# Designing a minibinder against a bacterial VOC domain protein

The target was a bacterial protein containing a VOC (vicinal oxygen chelate) domain. Its binding site combined a largely nonpolar surface of loops and short helices with several flanking arginines.

Target sequence: MGTEATPSHVAVLVPSARRAAAYLEAFGFAVGAAEAWDEEGTLEVYVERGRSNALLLMEATGPGPYRDALARRGPGLHHLAIDVLDVEAYVTALAGSGWLLHPASLRTLARSRTAFLARPGFPALIEVQGRDELEPGEPFVARVSLPLEPAAERLLRAVQLHGIVAAAPPGSEPSLSLAGREVPVRALVEA

The starting binder had 86 residues, forming an N-terminal loop and three helices.

Starting sequence: DDFDFDDDDFGFFGFDFLRDLLDLLDDFDDDDDNDEENKKLLKILKRMLKLVEADYNITADPKEKKFFDAYYKMLRKAKEKLEKKQ

This is the structural model for those sequences.
């Protein structure tokens, strides 16, 4: 009960947030305004921001962790975000689960109610955001399909994302189910 | 360098982000003696260490154990460096 989590958004790092947004807008999805975050060197565009588990399109525009992520891993899924009432309690309950606090958490927890979880071999960060109220609802990003080993099921259950993230066979491309439409992450990257 | 690790396939968690931790702590060399932020950072580092230690103690996978050991040592060094600035 005190560690309950709800999906907040799925973040994808793309070469152009505006082009990826335009691609999705052609399907009739609501695209928000582009927002610049100079401290992190990113331009962000939300798709269906008013819905549960919105899609966040991120573009690296300057030095920072997102330019570093591009250099190391290339574009693609960056993080899965969840909302919780008590970040400290949620993180404490993860001891022994296989999830660790990522170093980015030093700044984000010191200055806000946000932590990042990481696991060696798992292809995304988990962003944990403290909220005063949880607002569950029908998600916009209903499913994230990732090439994961079967053992990842335990990891997903521990962070309460087993209802959103589905393991796909090795070699499969990551894909998103957006309001019933299957969209490969590559389509967002190549838009 | 103290944090020079081999580049392993740890997905998003590759050792390059540990150098970002060191860069973050080097930024404290320019700090204005912000004791409140430093106390928060130390508390957070202690939590990070607790999580790594819990997983290290129960994992049987040698590759995971090696990573957890390296990460624990890096976090310990970061904590000590921050404590010396107090």
């Amino acid at each position: 009960m005190g560690t309950e989590a709800t999906p907040s958004h799925v973040a994808v790092l793309v070469p152009s947030a505006r082009r990826a947004a335009a691609y999705l807008e052609a399907f009739g999805f609501a695209v928000g305004a582009a927002e610049a975050w100079d401290e992190e060197g990113t331009l962000e565009v939300y798709v269906e921001r008013g819905r549960s588990n919105a899609l966040l399109l991120m573009e690296a525009t300057g030095p920072g962790p997102y330019r570093d992520a591009l250099a190391r891993r290339g574009p693609g899924l960056h993080h899965l975000a969840i909302d919780v009432l008590d970040v400290e309690a949620y993180v404490t309950a993860l001891a022994g689960s296989g999830w660790l606090l990522h170093p980015a958490s030093l700044r984000t927890l010191a200055r806000s109610r946000t932590a990042f979880l990481a696991r060696p071999g798992f292809p995304a960060l988990i962003e944990v955001q403290g909220r005063d109220e949880l607002e569950p609802g029908e998600p916009f990003v209903a499913r994230v399909s990732l090439p994961l080993e079967p053992a990842a099921e335990r990891l997903l259950r521990a962070v309460q994302l087993h209802g959103i993230v589905a393991a796909a066979p090795p070699g499969s491309e990551p894909s998103l189910s957006l309001a019933g439409r299957e969209v490969p992450v590559r389509a967002l990257v190549e838009a | 360098d103290d944090f020079d690790f081999d580049d392993d396939d740890f997905g998003f968690f590759g050792f390059d982000f540990l150098r970002d931790l060191l860069d973050l702590l080097d930024d404290f060399d320019d700090d204005d003696d912000n004791d409140e932020e430093n106390k928060k950072l130390l508390k957070i580092l202690k939590r990070m260490l607790k999580l790594v230690e819990a997983d290290y103690n129960i994992t049987a996978d040698p590759k995971e154990k090696k990573f957890f050991d390296a990460y624990y040592k890096m976090l310990r060094k970061a904590k000590e460096k921050l404590e010396k600035k107090q």

Every structure and effect on binding described here came from computation, not experiment. Each trial was compared with the parent sequence, the best design up to that point.

## The helical face and N-terminal loop

In trial 1, L24I+R47L+F68Y was predicted to improve the binder. In helix 2, Arg47 had formed a salt bridge with target Glu88; Leu47 gave this up but kept target Leu101 and reached Val91 and Thr92, a patch suited to a nonpolar side chain. In helix 3, Tyr68 stayed against target Leu100, lost Pro120 and hydrogen-bonded to Arg119. Ile24, in helix 1, retained target Leu106 and Arg107. No mutation could be credited alone, and all three entered the parent sequence.

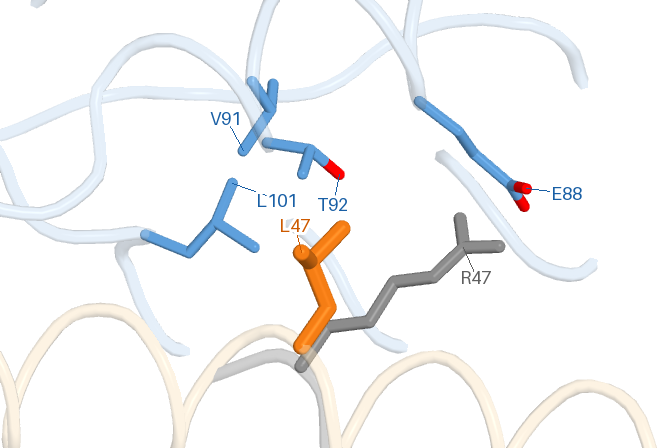
R47L beside target Glu88, Val91, Thr92 and Leu101, with the old side chain gray, the new one orange and target residues blue. The close-ups each come from a single predicted structure, whose polar contacts are dashed; the description keeps to bonds found in a majority of the models.

The F13M+D27N+Y71F variant of trial 2 was no different from the parent in predicted binding. In the loop, Met13 traded phenylalanine's contacts with target Leu100, His102, Ala118 and Pro120 for Pro123 and a backbone hydrogen bond to Arg73. Binder Phe17 took over much of the vacated surface, perhaps compensating. Asn27 lost a salt bridge to target Arg107, while Phe71 kept Pro103 but lacked the hydroxyl that had bonded to the Leu101 backbone.

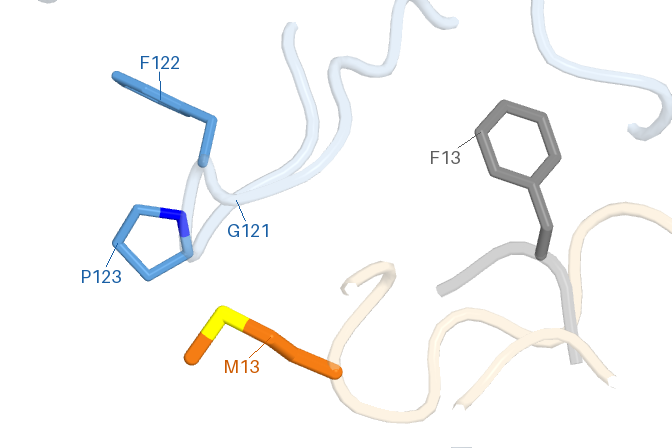
F13M near target Gly121, Phe122 and Pro123, with the old binder laid onto the new pose.

D9F, in trial 3, was computed to be binding-neutral. Loop residue Asp9 had only grazed the target, whereas phenylalanine lay against target Pro120 and made a backbone hydrogen bond with Gly121. The added contacts did not explain the unchanged result.

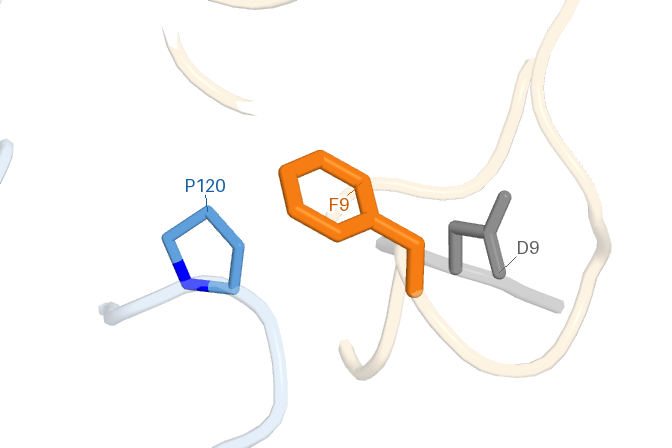
D9F beside target Pro120.

In trial 4, F12Y appeared inconsequential for predicted binding. The ring remained against target Arg73 and Leu125 and now hydrogen-bonded to His78, but lost Ala124 and a backbone bond to His102. Either aromatic residue seemed acceptable.

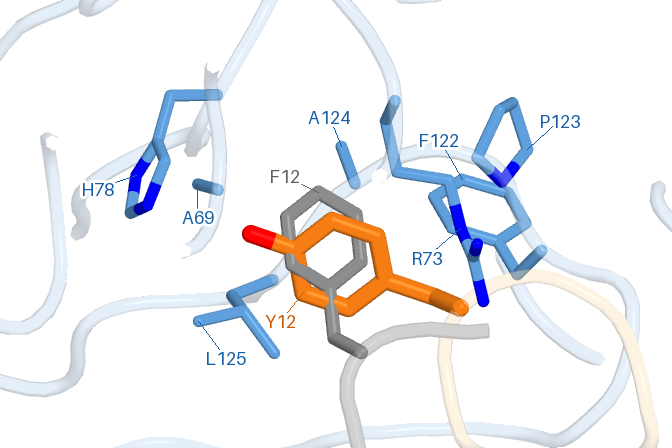
F12Y among target residues including Arg73, His78 and Leu125.

## Helices 2 and 3 along the target's central loop

Once A54T+Y68R+Y71M was introduced in trial 5, the binder became weaker in the prediction. Thr54 kept target Ala95 and added a hydrogen bond to the Gly96 backbone. However, Arg68 replaced a hydrogen bond to target Arg119 with a nearby like charge, and Met71 largely lost tyrosine's hold on target Leu100, Leu101 and Pro103. Repulsion and lost ring packing were plausible causes, though neither was isolated.

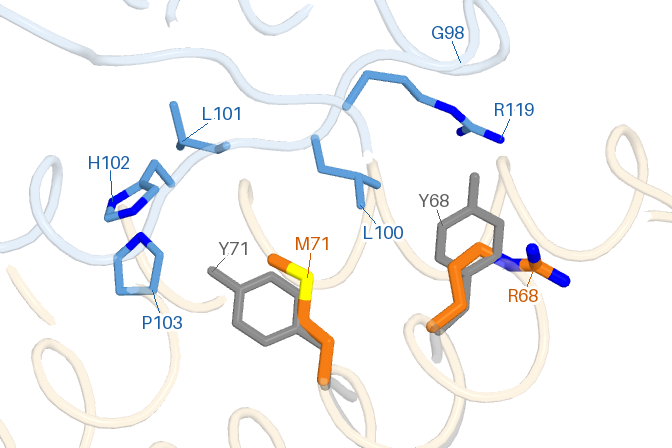
Y71M and Y68R near target Leu100, Leu101, Pro103 and Arg119.

With D55Q in trial 6, the binder was expected to bind as before. Asp55, in helix 2, had hydrogen-bonded to the backbone of target Gly96, Ser97 and Gly98. Glutamine preserved the bonds to Ser97 and Gly98, suggesting that a negative charge was unnecessary.

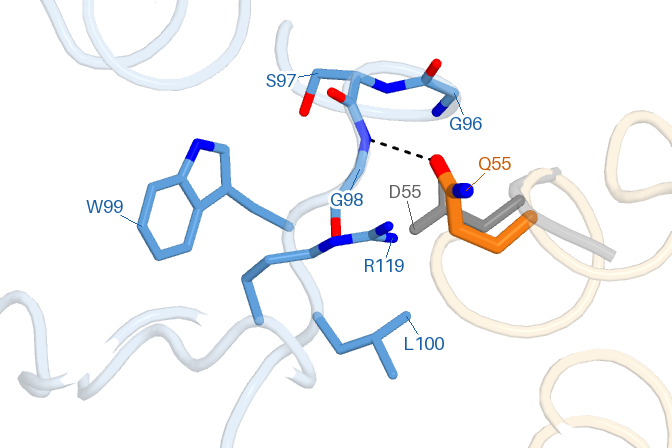
D55Q beside the target loop from Gly96 to Leu100, and Arg119.

Trial 7, D7G+D55Q+Q86L, gave an equivalent binder by computation. Here Gln55 kept only the hydrogen bond to target Gly98. Gly7 lost a marginal contact with target Arg72, and C-terminal position 86 had no lasting contact before or after.

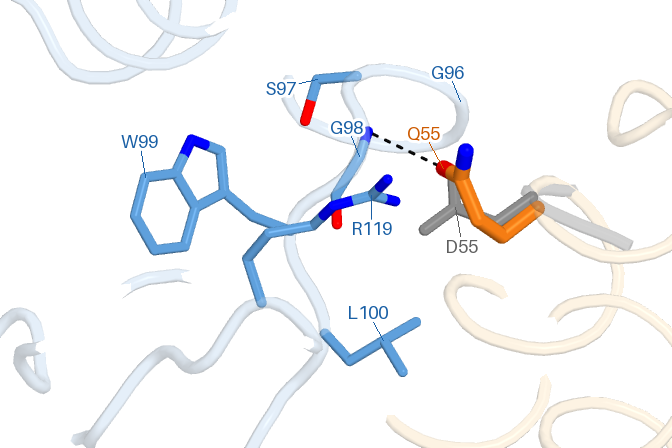
D55Q near target Gly96, Ser97 and Gly98.

The L47V+L51F+Y71K variant of trial 8 was predicted to bind far more weakly than the parent. The shorter Val47 no longer reached target Val91 or Thr92, and Lys71 lost all of tyrosine's contacts. Bulkier Phe51 gained target Leu94 and Trp99 but left Leu101, while binder Asp55 lost its bonds to Gly96 and Ser97. Together, the mutations probably disturbed the close fit around this loop.

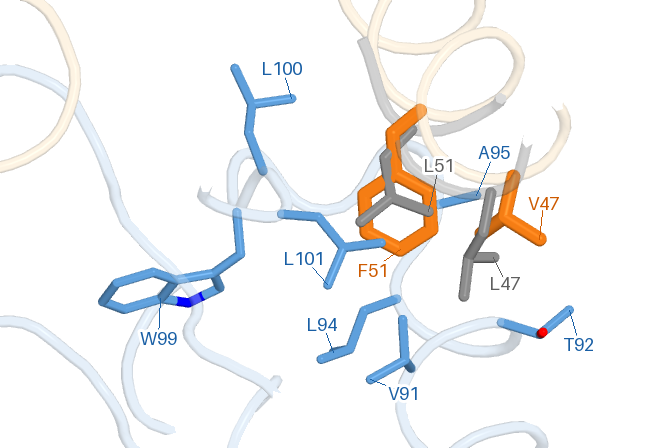
L51F and L47V among target Val91, Thr92, Leu94, Ala95, Trp99, Leu100 and Leu101.

## The margins of the interface

In trial 9, L49M was neutral for modelled binding. Although it lay in helix 2, position 49 made no persistent target contact with either side chain.

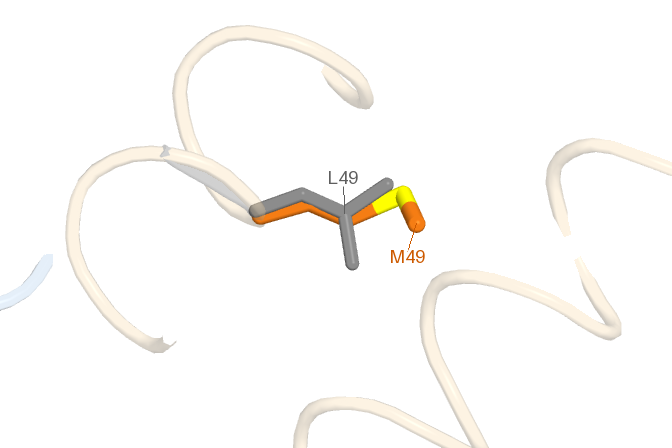
L49M, with no target residue close enough to draw.

G11Q, in trial 10, appeared to leave predicted binding unchanged. Gly11 had brushed target Arg72 and Arg73. Gln11 hydrogen-bonded to Arg73 through its backbone, an interaction requiring no particular side chain, while some packing was lost elsewhere.

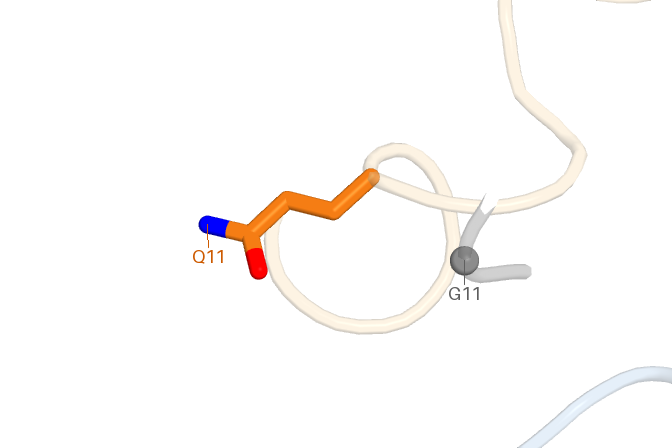
G11Q, with the old binder laid onto the new pose and no target residue close enough to draw.

After I24A in trial 11, the modelled binder was neither tighter nor weaker. Alanine lost target Arg107 but still touched Leu106, so bulk seemed dispensable at this helix 1 position.

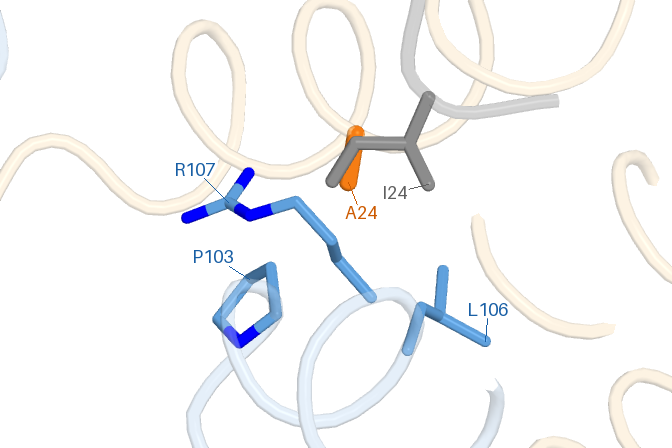
I24A beside target Pro103, Leu106 and Arg107.

Carrying F67L in trial 12, the binder was predicted to bind as readily as the parent. Leucine in helix 3 covered target Pro120 as phenylalanine had, suggesting that this contact did not require a ring.

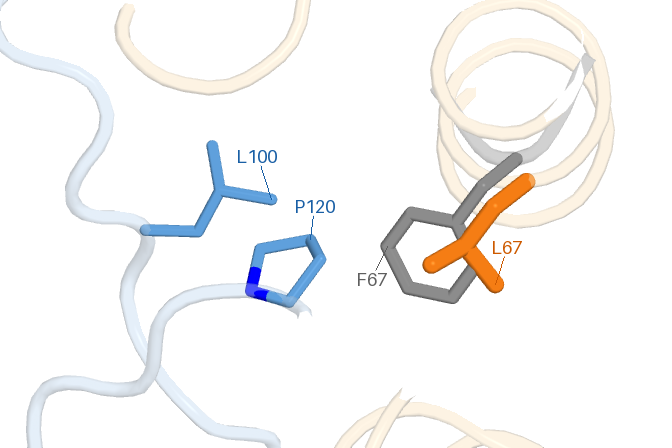
F67L near target Leu100 and Pro120.

Trial 13, D23K+K50L+D55Q, yielded a computationally equivalent binder. Lys23 formed a salt bridge with target Asp68 where aspartate had made no lasting contact. Leu50 settled against target Thr92, which lysine had only skimmed, and Gln55 again bonded to Ser97 and Gly98. Losses elsewhere, including loop contacts with target His102, may have offset the gains.

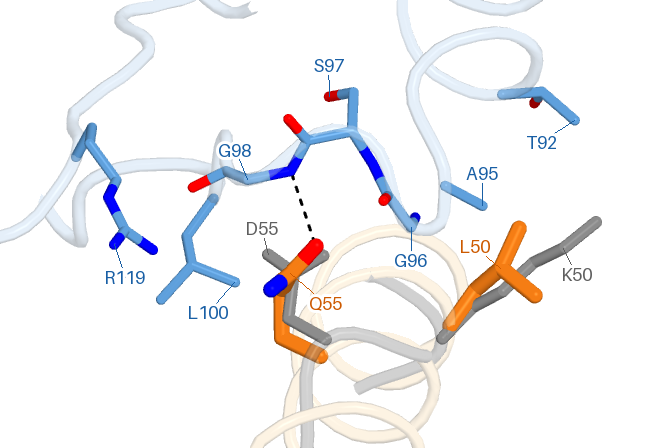
D55Q and K50L near target Thr92, Ala95 and the Gly96 to Gly98 loop.

In trial 14, the G11K variant matched the parent in predicted binding. Lysine made no stable contact where glycine had grazed target Arg72 and Arg73. Binder Phe12 lost contacts as Phe15 and Phe17 gained others, suggesting an adaptable loop.

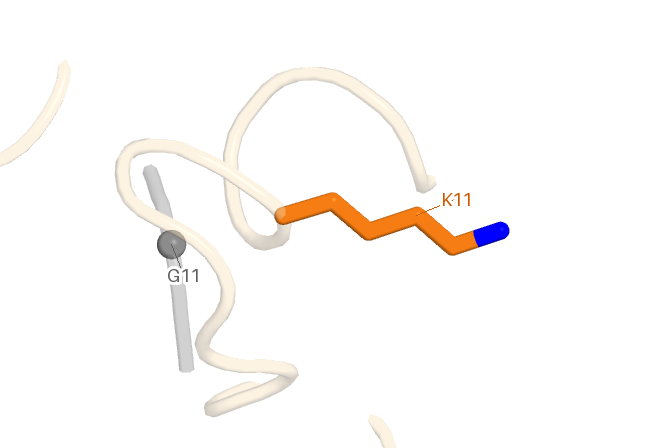
G11K, with the old binder laid onto the new pose and no target residue close enough to draw.

## The target's loops and flanking arginines

F10L+F13I+E37I, in trial 15, had no clear effect on computed binding. Leu10 made a backbone hydrogen bond with target Gly121 where phenylalanine had lightly touched Pro120, and Ile37 lost a salt bridge to target Arg111. Ile13 retained only Pro120, but binder Phe17 again moved onto target His102 and Ala118, possibly compensating.

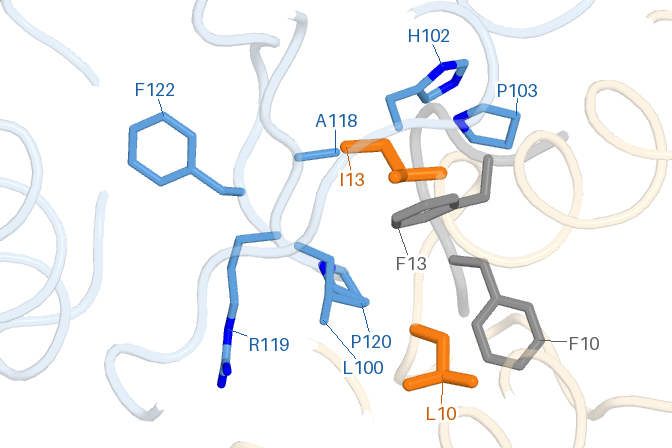
F13I and F10L near target Leu100, His102, Ala118 and Pro120.

In trial 16, D55N appeared immaterial to predicted binding. Asparagine kept aspartate's hydrogen bonds and added one to the target Trp99 backbone, with less packing. Like glutamine, it offered a neutral amide suited to exposed backbone.

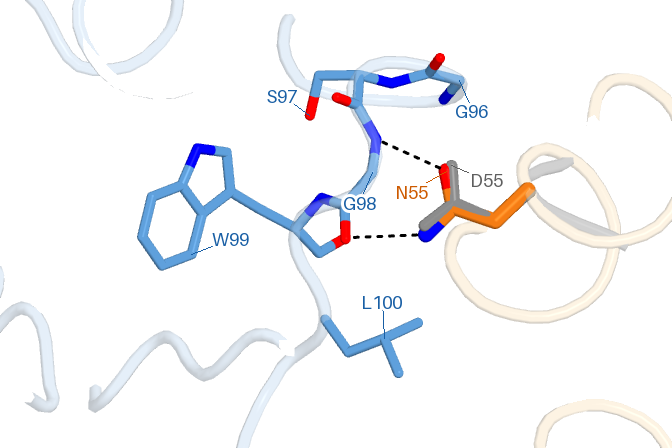
D55N beside target Gly96, Ser97, Gly98, Trp99 and Leu100.

With F28L in trial 17, expected binding became neither tighter nor weaker. Phe28, in helix 1, had rested against target Arg107, Ala110 and Arg111. Leucine lost these contacts, so they probably contributed little.

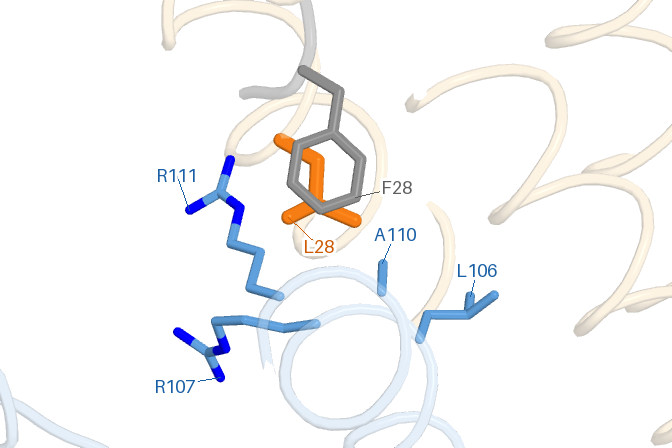
F28L near target Leu106, Arg107, Ala110 and Arg111.

Given F17E in trial 18, the binder was predicted to bind the target more readily. In the parent, this helix 1 phenylalanine had only brushed target Pro103. Glutamate formed a salt bridge with target Arg72 and lay against His102, so an underused ring gave way to a complementary charge. Binder Asp20 also paired with Arg72, and the backbones of Phe10 and Gly11 bonded to target Gly121 and Arg73. Because the Asp20 bridge had appeared in neutral trials too, the Glu17 bridge was the likelier explanation. The mutation was retained.

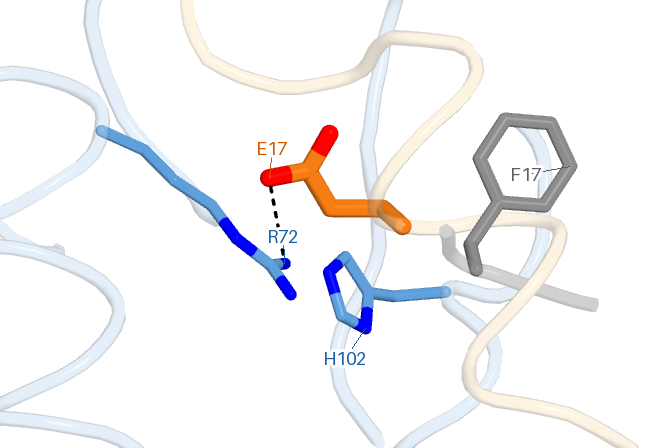
F17E beside target Arg72 and His102, with the old binder laid onto the new pose.

## What the target wants from a binder

The best design, F17E+L24I+R47L+F68Y, had a confidently modelled interface and was predicted to bind better than the starting binder.

Final sequence: DDFDFDDDDFGFFGFDELRDLLDILDDFDDDDDNDEENKKLLKILKLMLKLVEADYNITADPKEKKFYDAYYKMLRKAKEKLEKKQ

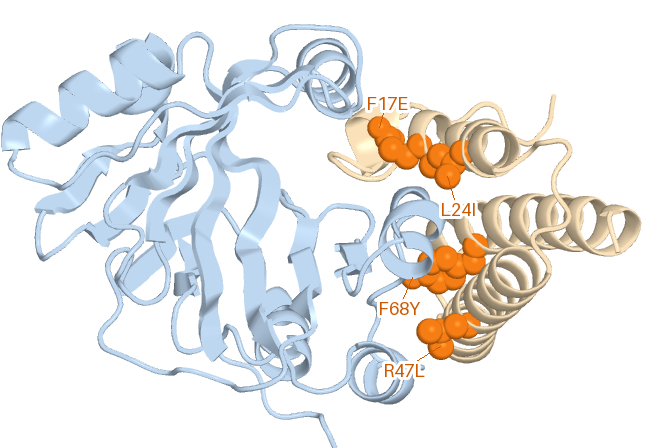
The final complex, with the target pale blue, the binder pale orange and side chains that differ from the start as orange spheres.

The predictions favored a nonpolar center with polar partners around it. Binder Leu47 and Leu51 covered target Val91, Ala95 and Leu101, while Ile44 and Met48, never varied, met Leu106. Tyr68 and Tyr71 combined packing against target Leu100 with hydrogen bonds, although phenylalanine at 71 was tolerated in combination.

Around this center, the models favored glutamate at binder position 17, facing target Arg72, and accepted Asp, Asn or Gln at 55, facing the Gly98 loop. The N-terminal loop and positions 24, 28 and 67 were permissive, and extra contacts at the margins often brought no predicted gain.

The changes to avoid were less certain, because they were tested only in groups: a positive charge at binder position 68 beside target Arg119, loss of the ring at 71, and a smaller residue at 47 together with a bulkier one at 51.